Engineer: The target, a 2'-5' RNA ligase family protein from Nocardioidaceae, is MPHSLVMIPVPELDGVVGTALRRRSPGLVPADPGVPAHITLLGPFMSMDSLTEGVLDELGAFFADVTPFTFTLTGVHQFPGGGIYLAPEPAQPFRRLTLALFDRFPEHPPYGGAFDDVVPHLSLPLPDGGNDWSLPADLGVRLPLRVHAREASLYWSEEGASRTLATFPFGTTAA

The starting nanobody, numbered sequentially along its chain, is DVQLVESGGGLVQPGGSLRLSCAASESIIKRNDMAWYRQGPGEQRELVAVIGTDDSTDYADSVKGRFTISRDNAKNMVYLLMSNLRPEDTAVYYCNRVFKKPWGQGTQVTVSS

Modelled complex:
């Protein structure tokens, strides 16, 4: 189902994520990039019918009060269901943002309400979602990766038509 | 600084069609994802359709299958072809870059028997 996401982009890994998508689905049209490398703060978020100027203004105001922060991606992890991901360290800033966004938008629980815990992560769309969890070579040479989070994005996720809808800079005062 | 001119609105019966037009500068139309929005009576302005610089398109569920967004870079125009119009489509329609200010004057579409 098409939906929006509120996310922190990690463009440093867009190339790695794009390569993994092409390996997973080599017959698909290359013009479908999927969701770029990111850590989801709140998703699924609103349908397009619900995205108004007021929602965008509220998100802008929310993120203008966020102080930029740094985090590190150090190693590959796997969820019990087989999904492969990178975990940000520290995770607390992401959990705080997710819970604060949920307080503002209570009709959009994290993960659609499917899980009780908030586990911040950057998903890796590897070709085999089963038991193959070997680290891609081009990822291993990039880790550990230090990232400076300075903005969030509202992103529209739809096969064949995904795009950034808005970008929300964080405040200017360093924590 | 950005000039956006919407036109083509009017009064139409349910089931009817209209084509809205949006004129803007070449640098706006050619270099940006463009969108149509609408604002109904007492409502906030909401996103209706988006067309990317690569001509990919997205639509709100309420209009999918009935509305078509398109662009003509040679004429510096963006269009919204609206078909099978319903009373709920009554609104002032605006074009712009995706969620950017400022806004144009908009063009009124009224769907009434």
């Amino acid at each position: 189902m098409p939906h929006s996401l509120v996310m922190i982009p990690v463009p440093e890994l867009d190339g790695v994520v794009g390569t993994a998508l092409r390996r997973r689905s080599p017959g698909l049209v290359p013009a479908d990039p999927g969701v770029p490398a990111h850590i989801t703060l709140l998703g699924p978020f609103m349908s397009m019918d619900s995205l108004t100027e007021g929602v965008l203004d509220e998100l802008g105001a929310f993120f203008a009060d966020v102080t930029p922060f740094t985090f590190t991606l150090t190693g590959v992890h796997q969820f019990p269901g087989g999904g492969i991901y990178l975990a940000p360290e520290p995770a607390q800033p992401f959990r705080r943002l997710t819970l604060a966004l949920f307080d503002r938008f209570p009709e959009h629980p994290p993960y659609g309400g499917a899980f009780d815990d908030v586990v911040p992560h950057l998903s890796l769309p590897l070709p085999d979602g089963g038991n193959d969890w070997s680290l891609p070579a081009d990822l291993g040479v990039r880790l550990p990766l230090r990232v400076h989070a300075r903005e969030a994005s509202l992103y529209w996720s739809e096969e064949g038509a995904s795009r950034t809808l808005a970008t929300f800079p964080f405040g200017t005062t360093a924590a | 600084d950005v000039q956006l001119v919407e036109s083509g609105g009017g009064l139409v019966q349910p089931g009817g069609s209209l084509r809205l037009s949006c004129a803007a500068s070449e640098s706006i139309i050619k270099r940006n994802d463009m969108a149509w929005y609408r604002q109904g009576p007492g409502e906030q302005r909401e996103l209706v359709a988006v067309i990317g610089t690569d001509d990919s398109t997205d639509y709100a569920d309420s209009v999918k299958g009935r509305f078509t967004i398109s662009r003509d870079n040679a004429k510096n125009m963006v269009y919204l072809l609206m078909s099978n119009l319903r009373p709920e489509d009554t609104a002032v329609y605006y074009c712009n870059r995706v969620f950017k200010k400022p806004w144009g004057q908009g063009t009124q579409v009224t769907v009434s028997s």

Where do they meet?

Analyst: Nanobody framework residues lie along the target's M48 to G54 stretch, CDR1 and CDR2 meet target R163, and CDR3 rests against target leucines. Every structure and binding outcome here is computed, not measured.

Engineer: Binder K101, in CDR3, grazes target E53. Does K101->R sacrifice predicted binding strength?

Analyst: Yes. The variant has no reliable pose, and since the charge is unchanged, the cause is unclear.

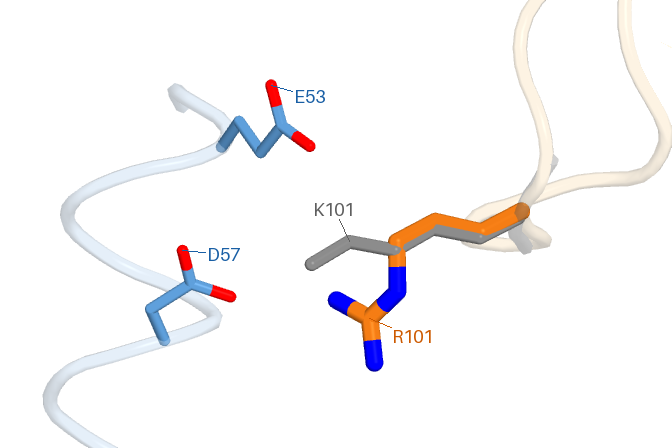
K101->R laid onto the earlier pose near target E53 and D57, with the old side chain gray, the new one orange and target residues blue. Each close-up shows one of several predicted models, with close polar atoms joined by dashes; the text follows the consensus of the predictions, so the two can differ.

Engineer: Binder D58, in CDR2, hydrogen-bonds to target W156 and pairs with R163, but sits near E158. Quick check on D58->A: predicted gain, loss or wash?

Analyst: Gain, and it becomes the current lead. Alanine only brushes target M48, W156, E158 and A161, while binder L47 picks up target L165. Relieving repulsion from E158 probably outweighs the lost bonds.

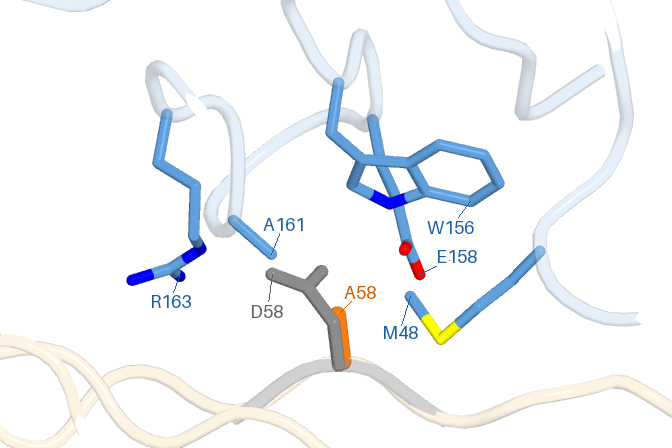
D58->A among target M48, W156, E158, A161 and R163.

Engineer: Binder I51 skims target R163, and binder F99 nestles against target L51, L56 and L165. Tell me plainly whether I51->E with F99->D helps or harms predicted binding.

Analyst: Harms, severely, leaving no dependable pose. A charge among leucines is likely costly, but either substitution could be responsible.

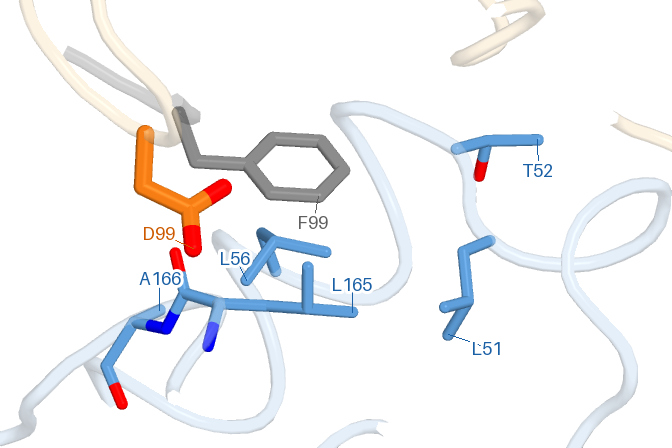
F99->D laid onto the earlier pose near target L51, L56 and L165.

Engineer: Binder D33, in CDR1, forms a salt bridge with target R163, and binder V98, in CDR3, touches target L165. Do D33->F and V98->L together sacrifice predicted strength?

Analyst: Yes, heavily, and the pose becomes uncertain. Phenylalanine cannot form that bridge, though this pairing doesn't separate the substitutions.

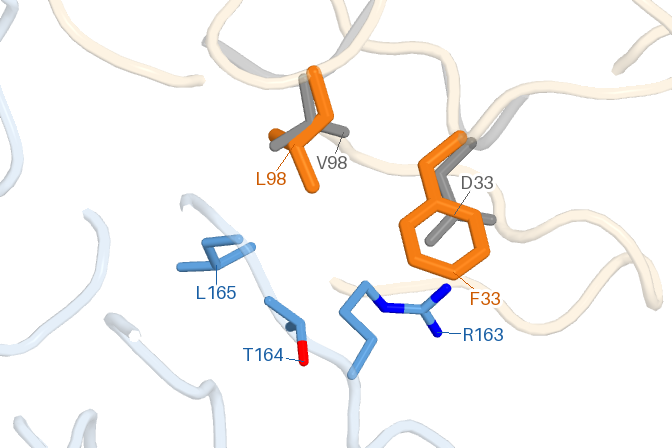
D33->F and V98->L laid onto the earlier pose near target R163 and L165.

Engineer: Binder R31, in CDR1, has no lasting target contact. Is R31->G a predicted gain, loss or wash?

Analyst: A wash, so it isn't kept. Glycine makes no steady contact either.

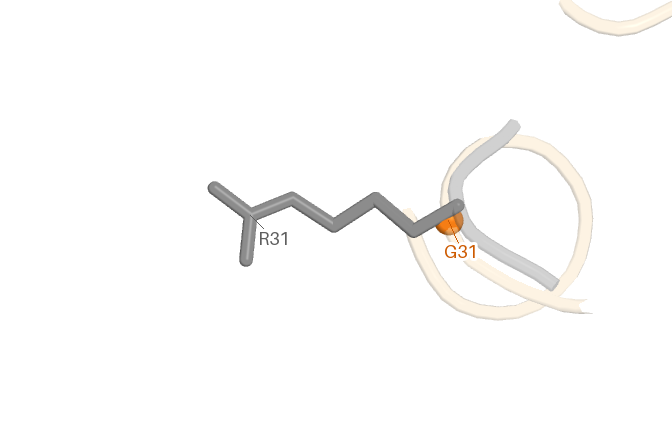
R31->G, with no target residue close enough to draw.

Engineer: Binder D33 pairs with target R163, which binder I51 grazes. Do D33->Y and I51->E help or harm predicted binding?

Analyst: They harm it greatly, with no trustworthy pose. Tyrosine gives up the charge pair, and glutamate may disturb the nanobody's core. Their shares are unknown.

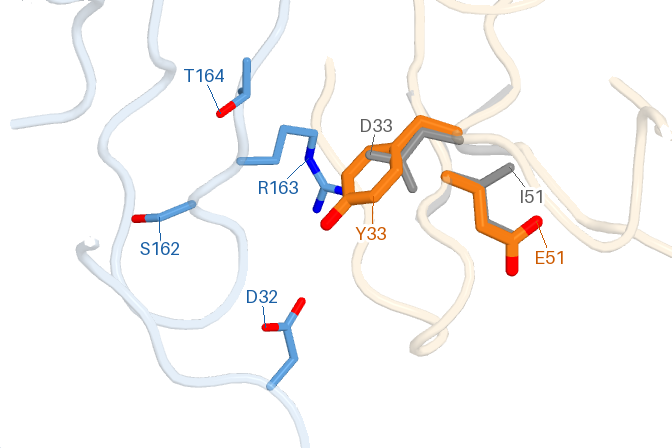
D33->Y and I51->E laid onto the earlier pose near target S162 and R163.

Engineer: D33->E changes that same bridging residue, and K101->G removes a binder lysine lightly touching target E53 and D57. Is predicted strength sacrificed?

Analyst: Yes. Glutamate still pairs with R163 and lies against it, and binder Q44 gains a hydrogen bond to target T52, but glycine has no steady contact. The longer acid or the missing positive charge could explain the drop.

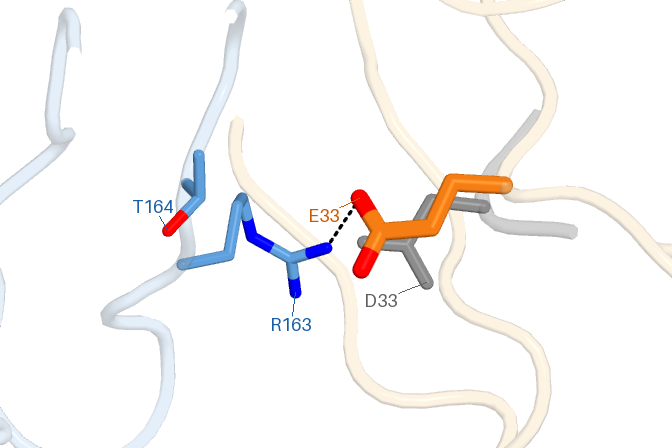
D33->E beside target R163 and T164.

Engineer: Now D33->A alone, at the binder's salt bridge to target R163. Gain, loss or wash in the predictions?

Analyst: A large loss, with no settled pose. Alanine adds no bulk, so the missing charge pair is the likely cause.

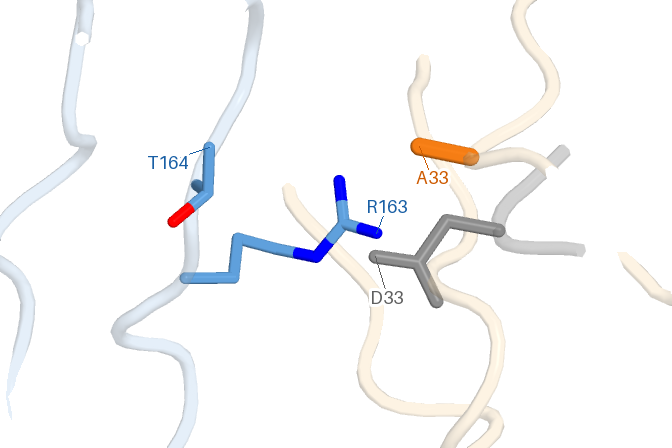
D33->A beside target R163 and T164.

Engineer: Binder F99 sits against target L51, L56 and L165. Does F99->Y help or harm predicted binding?

Analyst: It harms it badly, and no pose is convincing. The added hydroxyl may be poorly accommodated in this greasy patch.

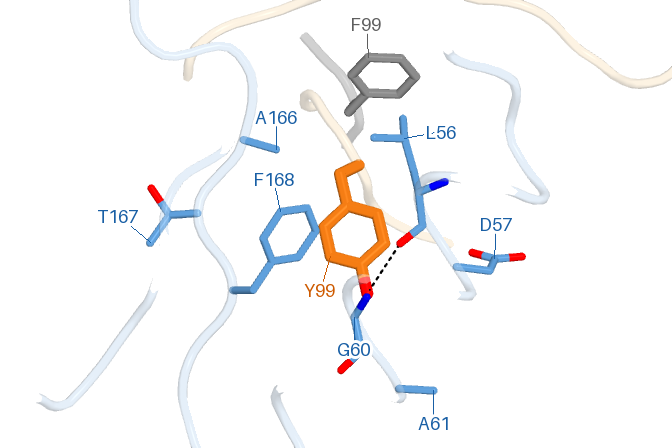
F99->Y laid onto the earlier pose near target L56, D57 and F168.

Engineer: Binder S56, in CDR2, hydrogen-bonds to target R163. Does S56->W cost predicted strength?

Analyst: No, strength is about preserved, and the current lead stays. Tryptophan covers target W156, A161, S162 and R163 and bonds to A161's backbone. Binder D54 and K101 gain salt bridges, but binder L47, V50 and D61 lose contacts, so the changes seem to cancel.

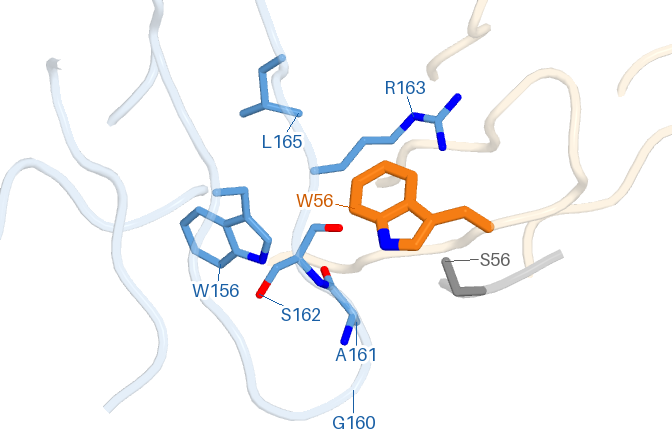
S56->W near target W156, A161, S162 and R163.

Engineer: Binder Y59, in CDR2, just reaches target M48. Y59->N: predicted gain, loss or wash?

Analyst: Wash, and it isn't adopted. Asparagine touches M48 just as lightly, suggesting the ring adds little.

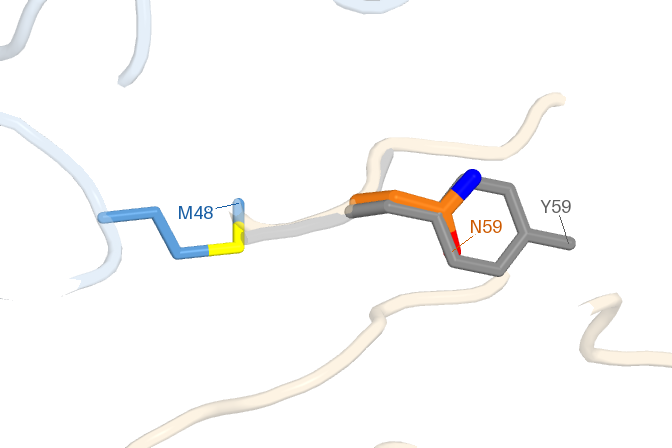
Y59->N beside target M48.

Engineer: Binder R31 lacks steady contacts, and binder V98 leans on target L165. Do R31->G and V98->L together help or harm predicted binding?

Analyst: They help, and both enter the current lead. Glycine stays clear of the target, while leucine keeps the L165 contact, perhaps filling the space better. R31->G alone is neutral, which points to the leucine.

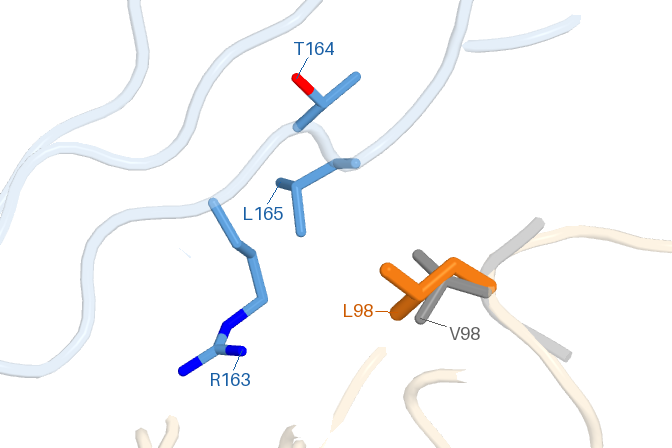
V98->L beside target R163, T164 and L165.

Engineer: In this lead, binder F99 rests against target L56. Does F99->W sacrifice predicted strength?

Analyst: No, strength improves, and this is now the current lead. Tryptophan spans target T52, E53 and L56, although binder W103 loses its hold on E53. The broader ring probably buries more surface without tyrosine's protruding hydroxyl.

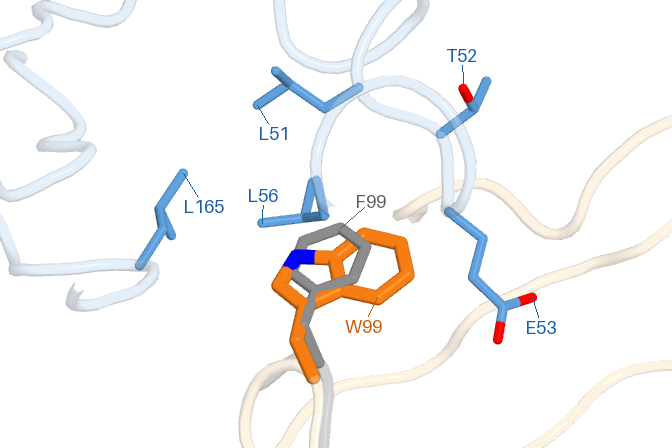
F99->W among target L51, T52, E53, L56 and L165.

Engineer: Binder A58 brushes target M48, W156, E158 and A161, and binder L98 contacts target L165. What's the prediction for A58->L with L98->V: gain, loss or wash?

Analyst: A large loss. L58 presses against target M48, W156, A161 and R163, and valine still meets L165. But binder L47 loses its backbone bond to target L51 and its L165 contact, and binder A60 leaves target D49. Bulk at 58 may pry the framework away, though both substitutions could contribute.

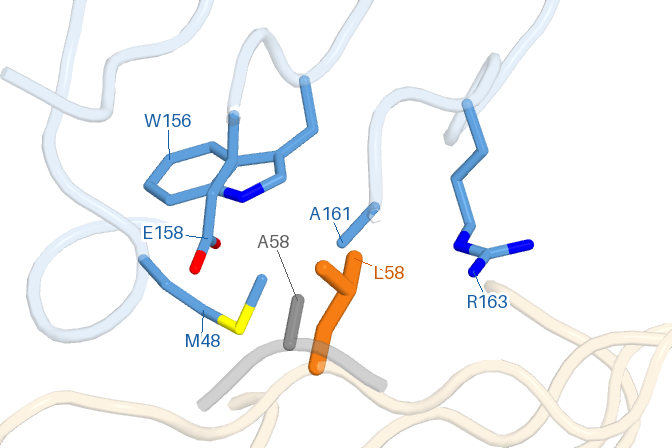
A58->L among target M48, W156, E158, A161 and R163.

Engineer: Binder D55, in CDR2, has no persistent target contact. Does D55->G help or harm predicted binding?

Analyst: Neither, really. Glycine also stays out of the interface, and the current lead stands.

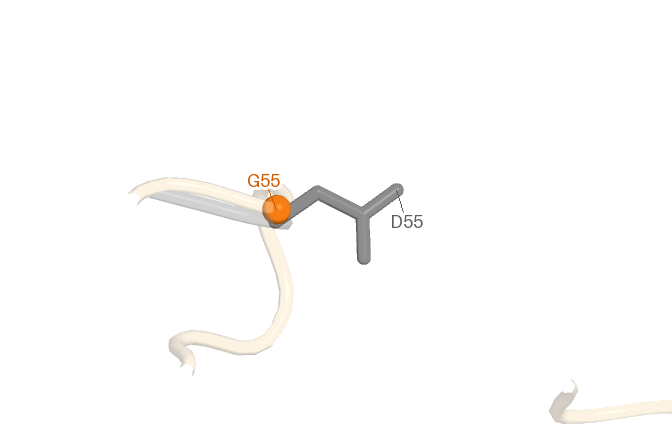
D55->G, with no target residue near enough to show.

Engineer: Binder V50, in CDR2, lies against target R163. Does V50->I give up predicted strength?

Analyst: No, it's about the same, and valine stays. Isoleucine adds target M48, but binder L47 loses target L165, apparently an even trade.

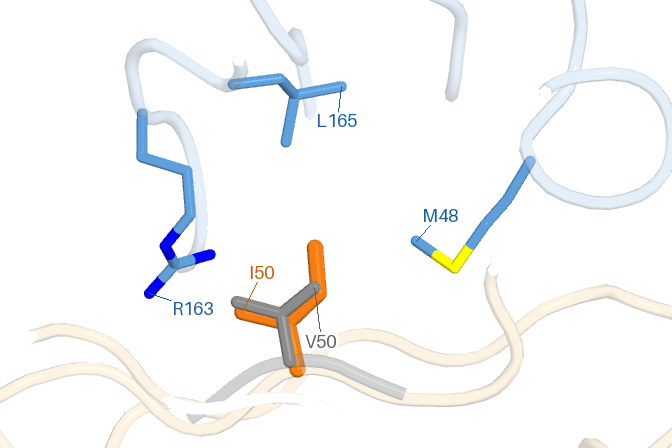
V50->I near target M48, R163 and L165.

Engineer: Binder D33 still pairs with target R163. Is D33->R a predicted gain, loss or wash?

Analyst: A steep loss, without a credible pose. Attraction presumably becomes repulsion, consistent with every other variant that removes this acid.

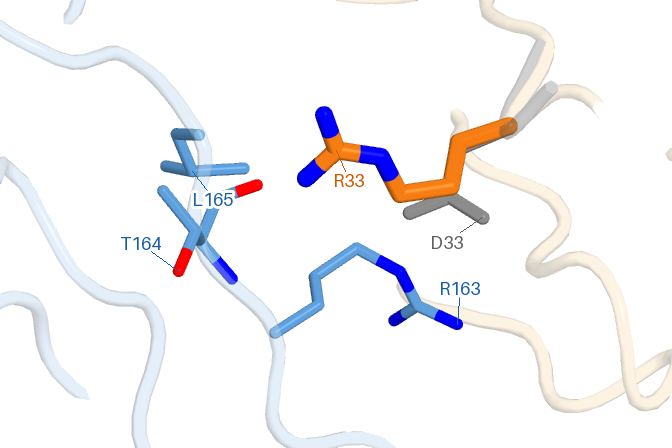
D33->R laid onto the earlier pose near target R163, T164 and L165.

Engineer: Binder L98 touches target L165. Tell me whether L98->V alone helps or harms predicted binding.

Analyst: It harms it, so leucine stays. Valine still touches L165, and binder W99 now does too, so the contacts don't explain the drop, though leucine may fit more snugly. The loss is smaller than with A58->L included, suggesting that substitution carries its own cost.

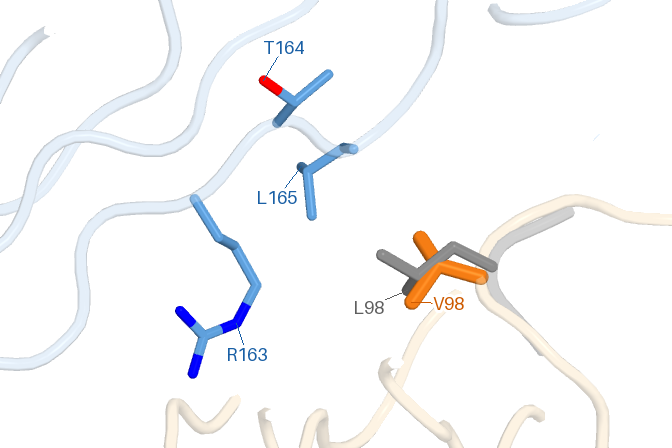
L98->V beside target R163, T164 and L165.

Engineer: Which design is best overall?

Analyst: The one carrying R31->G, D58->A, V98->L and F99->W, predicted to bind far better than the start, with a confidently modelled interface: DVQLVESGGGLVQPGGSLRLSCAASESIIKGNDMAWYRQGPGEQRELVAVIGTDDSTAYADSVKGRFTISRDNAKNMVYLLMSNLRPEDTAVYYCNRLWKKPWGQGTQVTVSS

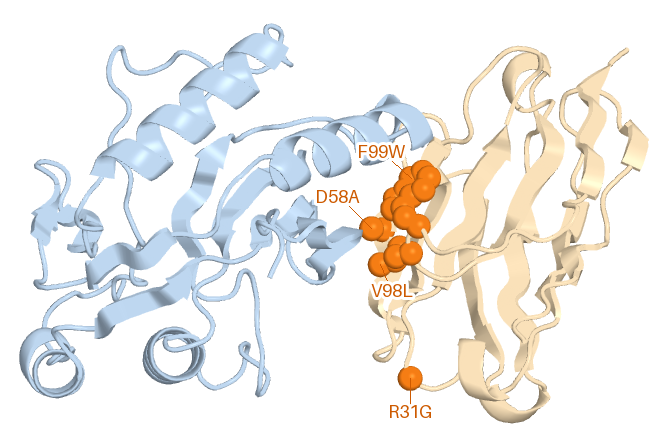
The final complex, with the target pale blue, the binder pale orange and side chains that differ from the start as orange spheres.

Engineer: What does this target want from a binder?

Analyst: The predictions favor an acid at binder 33, with aspartate the best supported, facing target R163. They favor leucine at 98 against target L165, tryptophan at 99 over target T52, E53 and L56, and a small, uncharged residue at 58 near target E158. Binder Q44, R45, L47 and A60 to S62 hold the target's M48 to G54 stretch, partly through backbone bonds, though no substitution tests them. Binder positions 31, 50, 55, 56 and 59 tolerate the changes tried.

The predictions argue against removing the acid at 33, tyrosine at 99, arginine at 101 and probably bulk at 58. Glutamate at 51 and aspartate at 99 are suspect, but appear only alongside other substitutions.